Tuning an antibody against BolA

BolA is a small protein from Gammaproteobacteria, associated with cell shape and division. The site considered here spans a helical face, its neighboring loops and the edge of a strand, and the binder was an antibody Fv made of VH and VL domains. Every structure and binding effect below was computed, and none was measured.

Target sequence: MESTQIAALLESAFPDCRISVEGGDGKFMVTAVGDAFDGLNAVKRQQAVYRVLNGHISSGAIHAVTMRLSTPAEQASSSS

Starting design: VH: QVQLVQSGAEVKKPGSSVKVSCKASGYTLSNDPVSWVRQAPGQGLEYLGIIGPFELITNYNEKFKGRVTITADKSTSTAYMELSSLRSEDTAVYYCAREYPQNPGNANGTNVWGQGTMVTVSS VL: DVVMTQSPLSLPVTLGQPASISCRSSQSSLLFLDIDELYWFQQRPGQSPRRLIYEASNRDSGVPDRFSGSGSGTDFTLKISRVEAEDVGVYYCMQDGEDGVTFGQGTKLEIK

Numbering runs sequentially along each chain, not by an antibody scheme. In each trial, a script applied several mutations to the best design so far, called the reference. They were carried forward only if the variant became the new reference.

Trial 1 combined VH E55→D + VH I57→V + VL F32→I + VL E37→G. VH E55 had hydrogen-bonded to target Q46, and VH I57 lay against target V43 and Q46. VL F32 covered a hydrophobic patch of target F14, A36, F37, L40 and A48, while VL E37 formed a salt bridge with target R51. The variant was a poorer predicted binder. It could not be placed reliably on BolA, but shortening so many contacting side chains may have loosened the fit.

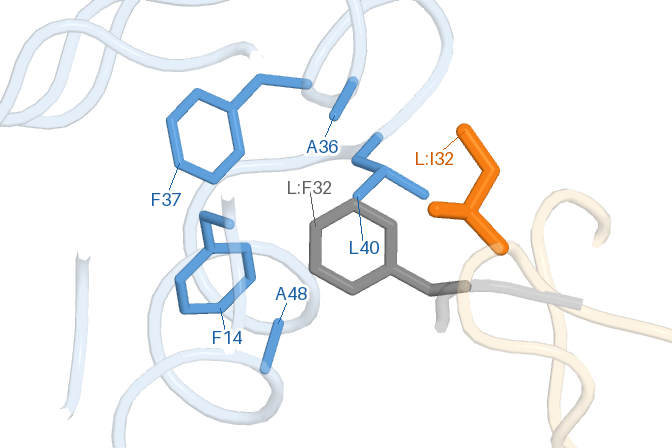
VL F32→I overlaid on the reference pose, with the old side chain gray, the new one orange and target F14, F37 and L40 among the blue residues. In every panel, a dashed line is a polar contact in that particular model; the text goes by what most predictions agree on, which may be fewer bonds.

Trial 2 tried VH A107→M + VH N108→L + VL F32→I. Neither VH residue, both in CDR-H3, had touched BolA consistently, whereas VL F32 sat on the hydrophobic patch. This was a better predicted binder and became the reference. VH M107 reached target Y50 and N54 and made a backbone hydrogen bond to target Q47, which VH L108 grazed and VH Y100 released. VL I32 kept only target L40, so the new CDR-H3 contacts probably outweighed the losses.

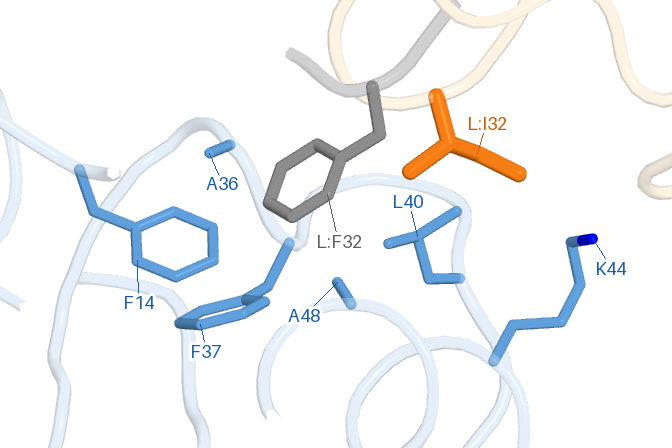
VL F32→I beside target F14, F37, L40 and K44.

Trial 3 made VH E55→Q + VH N59→M + VH N103→L + VH L108→Y. In CDR-H2, E55 had hydrogen-bonded to target Q46 and the backbone of target M67, and N59 touched target V43. The other two made only glancing contacts. A poorer predicted binder resulted, with no dependable pose. Swapping a carboxylate for an amide may have weakened the bonds at the strand edge.

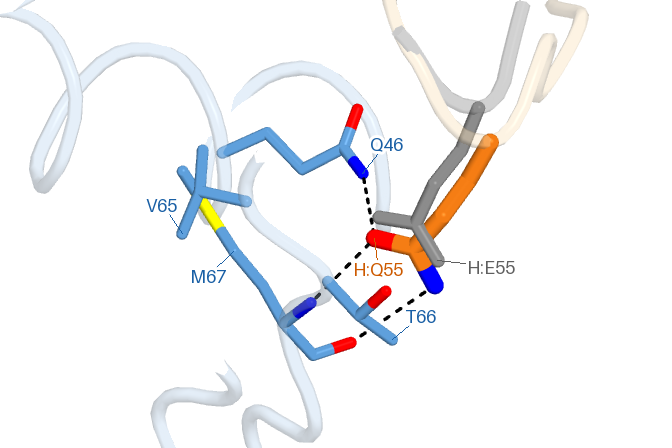
VH E55→Q near target Q46, T66 and M67.

Trial 4 paired VH F54→N + VL L33→I. The ring of VH F54 had nestled among target Y50, I57, H63, A64 and V65, and VL L33 touched target F14. The pair gave a far poorer predicted binder. Its placement was uncertain, but a small, polar asparagine seems ill suited to that largely nonpolar hollow between helix and strand.

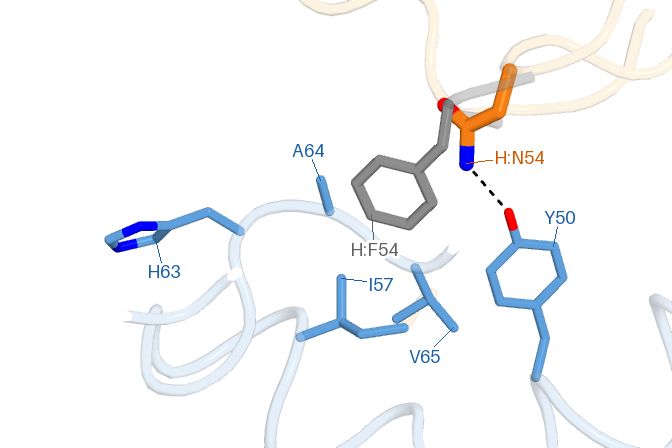
VH F54→N among target Y50, I57, H63, A64 and V65.

Trial 5 introduced VH T58→R + VH N106→L + VL E37→S. VH T58 had skimmed target V43, while VH N106 and VL E37 both met target R51, the latter through its salt bridge. The design was a poorer predicted binder, and its contacts could not be established. Removing polar partners from around the target's arginine is one possible cause.

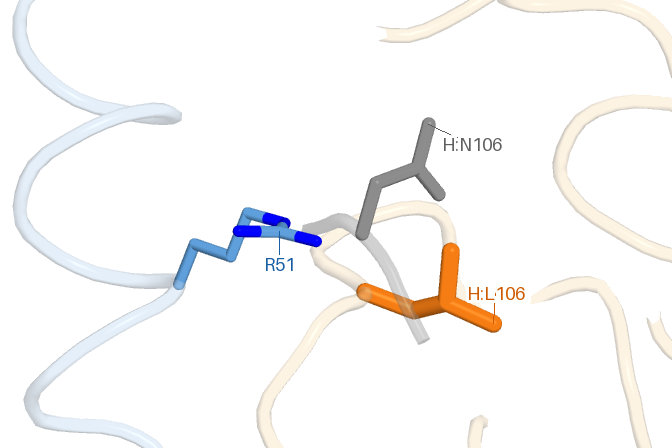
VH N106→L next to target R51.

Trial 6 tested VH F54→M + VL D96→Y. VH F54 had filled the hollow beside target Y50, and VL D96, in CDR-L3, held target K44 by a salt bridge and a backbone hydrogen bond. This was a much poorer predicted binder. No trustworthy pose emerged, though losing either the flat ring or the charge pair could account for the drop.

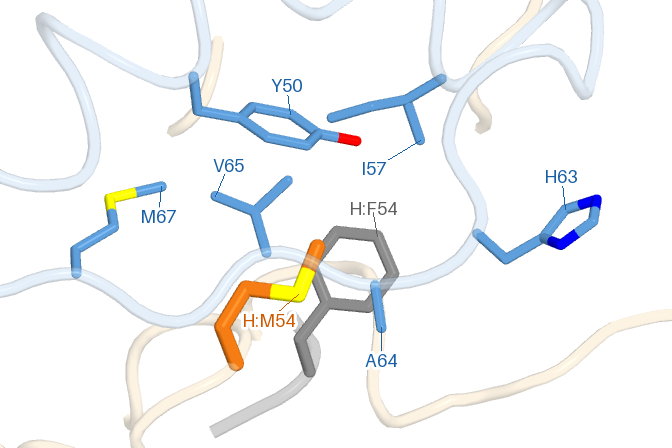
VH F54→M with target Y50, H63, V65 and M67.

Trial 7 brought VH E55→D + VH N106→K + VH M107→L. The old residues had contacted, respectively, target Q46 and the strand edge, target R51, and target Q47, Y50 and N54. The outcome was a poorer predicted binder with unresolved geometry. Lysine might be repelled by target R51, and the shorter aspartate might fall short of the strand.

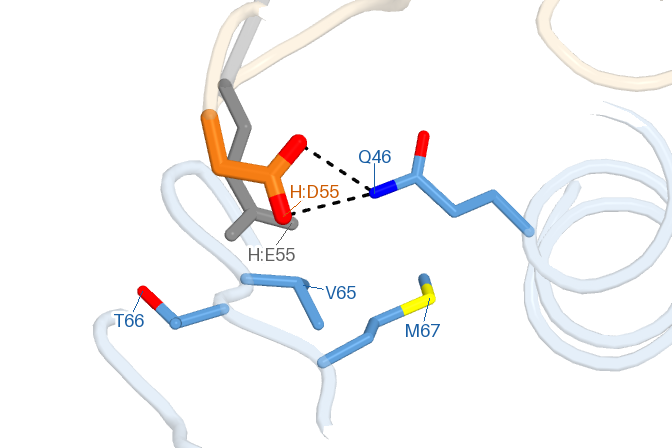
VH E55→D near target Q46, T66 and M67.

Trial 8 combined VH F54→I + VH T58→L + VH N59→R + VL I35→F. VH F54 had occupied the hollow, VH T58 and N59 lay by target V43, and VL I35 brushed target R51. The variant was a far poorer predicted binder and could not be positioned with confidence. Branched isoleucine may fit the hollow badly, although the bulkier replacements elsewhere could also matter.

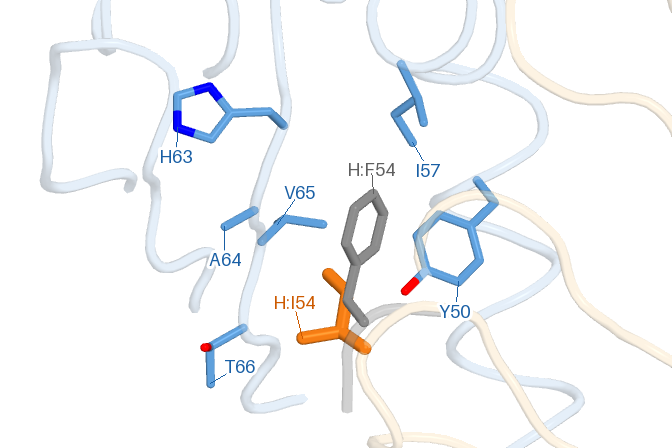
VH F54→I overlaid on the reference pose, with target Y50, I57, H63 and V65.

Trial 9 made VH F54→Y + VH E55→S + VL L33→F + VL E98→S. The VH pair had engaged the hollow and strand edge, VL L33 touched target F14, and VL E98 rested on target G39. This yielded a much poorer predicted binder, without a reliable pose. Tyrosine keeps the ring, so its added hydroxyl or the missing glutamate at VH 55 may have been costly.

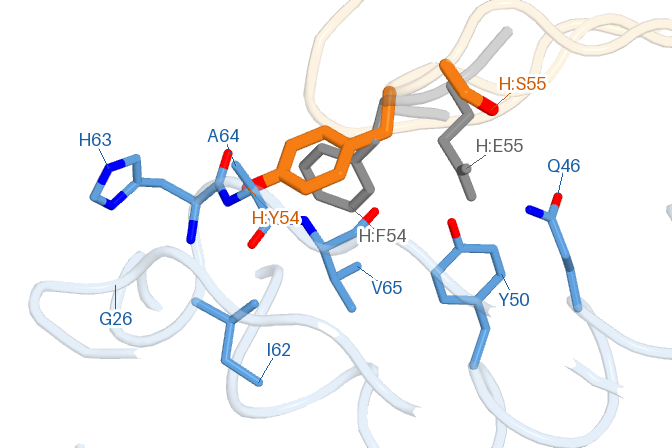
VH F54→Y + VH E55→S overlaid on the reference pose, with target Q46, Y50, H63 and V65.

Trial 10 tried VH P53→L + VH E55→S + VH P104→F + VL E98→S. VH P53 had leaned on target Y50, VH E55 bonded to target Q46 and M67, VH P104 grazed target N54, and VL E98 met target G39. It was a far poorer predicted binder. With no clear placement to inspect, one guess is that replacing the prolines disturbed the shapes of CDR-H2 and CDR-H3.

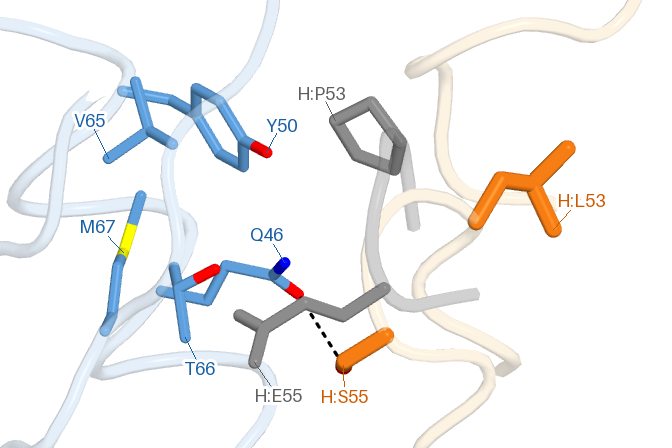
VH P53→L + VH E55→S near target Q46, Y50 and M67.

Trial 11 introduced VH T28→I + VH P33→F + VH P101→I + VL E98→P. In the reference, VH T28 and P33 had no lasting contact, VH P101 made a backbone hydrogen bond to target S58, and VL E98 touched target G39. The result was a far better predicted binder and the new reference. VH F33, in CDR-H1, spread across target V43, Q46, Q47 and Y50. VH I101 only brushed target N54, and the other two replacements made no steady contact. Covering the helix with an aromatic ring is the likeliest source of the gain, though it was not tested alone. The gain came despite VL E37 losing its salt bridge and VH M107 leaving target Q47 and Y50.

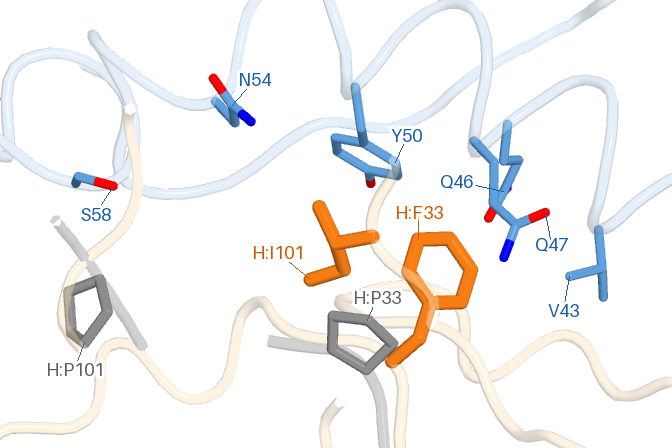
VH P33→F + VH P101→I with target V43, Q47, Y50, N54 and S58.

Trial 12 tested VH F54→L + VH E55→S + VH N103→G. VH F54 had sat in the hollow, VH E55 had by now added a salt bridge to target R68, and VH N103 made a backbone hydrogen bond to target N54. This was a poorer predicted binder. Leucine touched target Q46, Y50, V65 and M67 but missed the rest of the hollow, while serine lost the glutamate's contacts and glycine made only faint ones. The return of the VL E37 salt bridge apparently did not compensate.

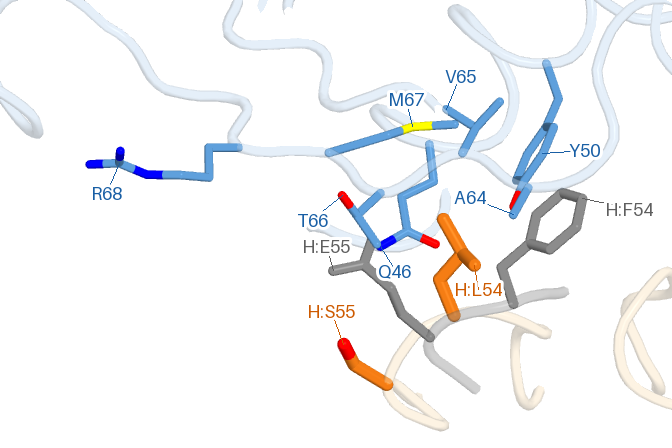
VH F54→L + VH E55→S beside target Q46, Y50, M67 and R68.

Trial 13 made VH F33→Q + VH M107→N + VL D96→E. VH F33 had covered the helix, VH M107 skimmed target S58, and VL D96 paired with target K44. A far poorer predicted binder followed. VL E96 preserved the salt bridge and VH N107 had little contact to lose, but VH Q33 reached only target Q47. Its new hydrogen bond there was probably a poor trade for the ring's broad coverage.

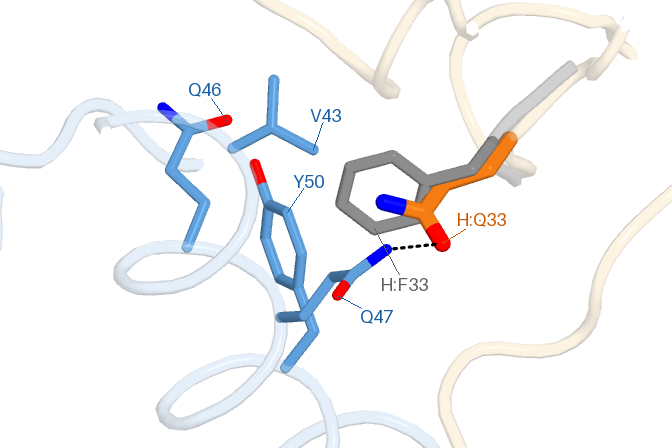
VH F33→Q against target V43, Q46, Q47 and Y50.

Trial 14 paired VH G52→N + VH E55→D. The glycine had no regular partner, while the glutamate contacted target Q46, T66, M67 and R68. The variant was a comparable predicted binder, and the reference stayed. Both new residues hydrogen-bonded to target Q46, but aspartate lost the other contacts, and VH P53 and F54 drew away from target Y50. The added bond and a restored VL E37 salt bridge may have balanced those losses.

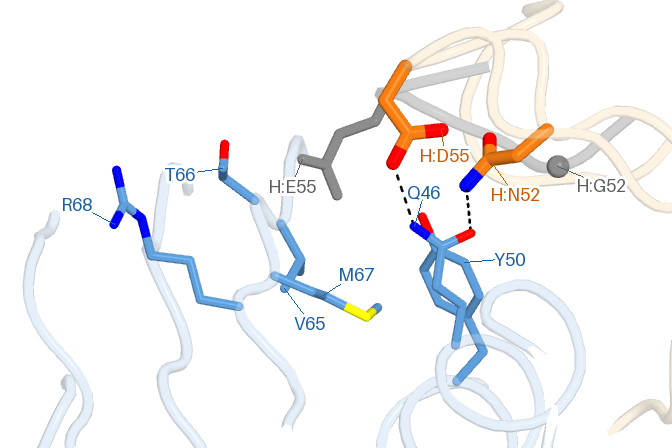
VH G52→N + VH E55→D near target Q46, Y50, M67 and R68.

Trial 15 combined VH L29→T + VH F54→K + VH E55→H + VH M107→L. VH F54 and E55 had held the hollow and strand edge, while the others had little or no contact. This design was a much poorer predicted binder. Lysine scarcely reached target A64 and V65, and histidine kept only target T66. A charged side chain likely suits the hollow poorly, and the glutamate's polar bonds were gone too.

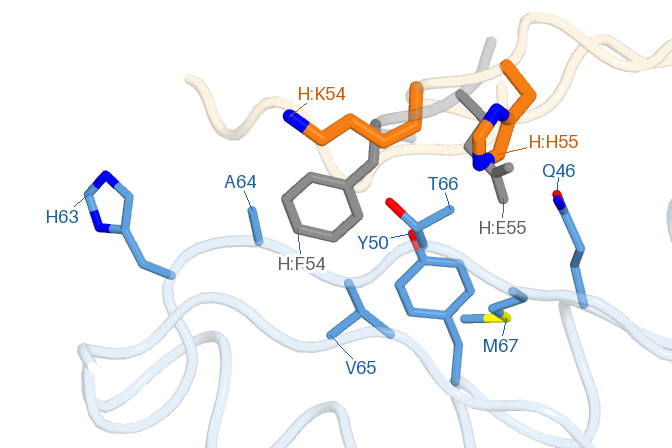
VH F54→K + VH E55→H with target Y50, A64, V65 and T66.

Trial 16 brought VH F54→L + VH E55→V + VH N59→H + VH Q102→Y. Alongside the same pair at the hollow and strand edge, VH N59 had touched target N41 and V43, and VH Q102 grazed target R51. It proved a far poorer predicted binder. Histidine hydrogen-bonded to target N41 and tyrosine met target N54 and S58, but leucine retained only target Y50 and valine had no steady partner. Gains at the rim seemingly could not replace those CDR-H2 contacts.

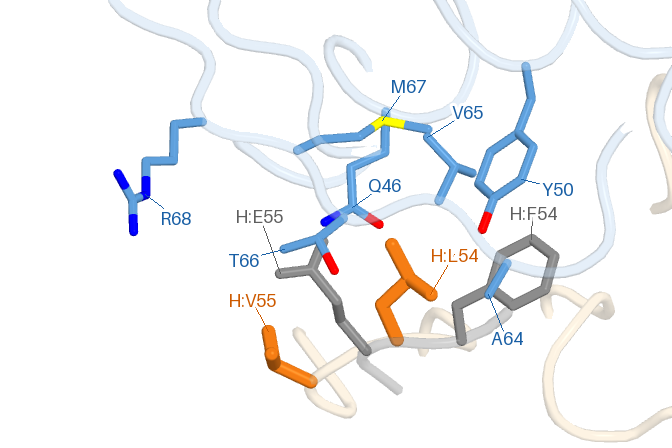
VH F54→L + VH E55→V beside target Q46, Y50, T66 and R68.

Trial 17 tried VH Y27→F + VH T58→L + VH I101→R + VL D96→S. VH Y27 had no stable contact, VH T58 and I101 lightly touched target V43 and N54 respectively, and VL D96 paired with target K44. The variant was a much poorer predicted binder whose pose remained uncertain. Removing an acid and adding an arginine may be unfavorable against a face bearing K44 and R51.

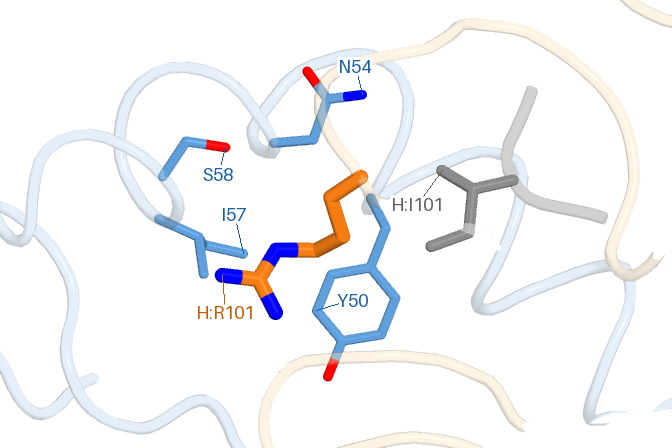
VH I101→R overlaid on the reference pose, with target Y50, N54, I57 and S58.

Trial 18 tested VH N103→P + VL L33→F. VH N103 had made its backbone hydrogen bond to target N54, and VL L33, in CDR-L1, now only skimmed target A13 and R51. This was a better predicted binder and became the reference. VL F33 settled against target A13, F14, A48 and R51, while VH P103 rested on target N54, which gained a hydrogen bond from VH N31. The larger ring probably filled spare room, and proline may have steadied CDR-H3. VL L33→F had also appeared in trial 9, a reminder that a group's outcome says little about each member.

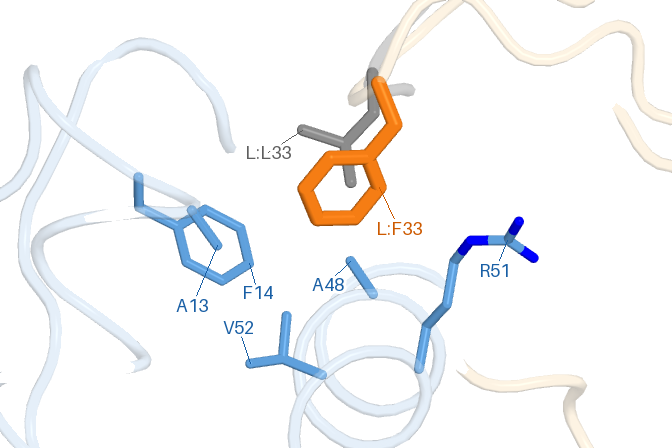
VL L33→F among target A13, F14, A48, R51 and V52.

That design was the best overall, and a far better predicted binder than the start, with a confidently modelled interface. It carried T28→I + P33→F + P101→I + N103→P + A107→M + N108→L in VH, and F32→I + L33→F + E98→P in VL.

Final design: VH: QVQLVQSGAEVKKPGSSVKVSCKASGYILSNDFVSWVRQAPGQGLEYLGIIGPFELITNYNEKFKGRVTITADKSTSTAYMELSSLRSEDTAVYYCAREYIQPPGNMLGTNVWGQGTMVTVSS VL: DVVMTQSPLSLPVTLGQPASISCRSSQSSLLIFDIDELYWFQQRPGQSPRRLIYEASNRDSGVPDRFSGSGSGTDFTLKISRVEAEDVGVYYCMQDGPDGVTFGQGTKLEIK

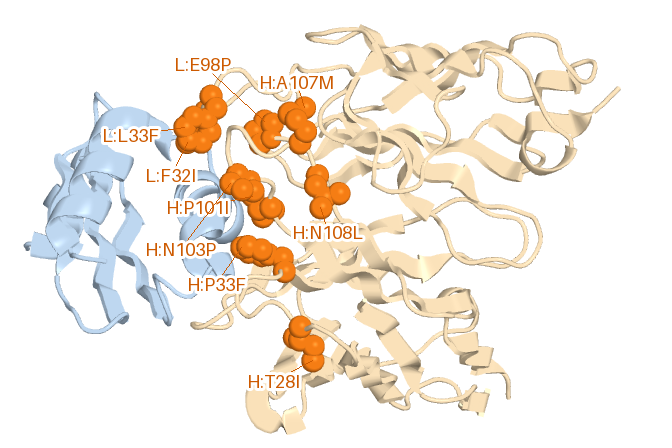
The whole final complex, with BolA pale blue, the antibody pale orange and side chains that differ from the start as orange spheres.

The predictions favor phenylalanines at three places: VH 33 across target V43, Q47 and Y50, VH 54 in the hollow by target Y50, H63 and A64, and VL 33 against target A13, F14 and A48. Next door, at VL 32, a smaller hydrophobic isoleucine was enough for the patch around target L40. Around these, the models favor acidic side chains: VH E55 for target Q46 and the M67 backbone, VL D96 for target K44, and VL E55, which was never varied, for target R51. In CDR-H3, nonpolar I101 and P103 suit the helix near target N54.

The predictions argue against replacing VH F54, since every variant that did so fared worse, even with tyrosine or leucine. They also discourage a polar residue at VH 33, losing the acid at VH 55 or VL 96, and adding positive charge near the interface. Because the mutations always came in groups, each of these preferences remains an inference.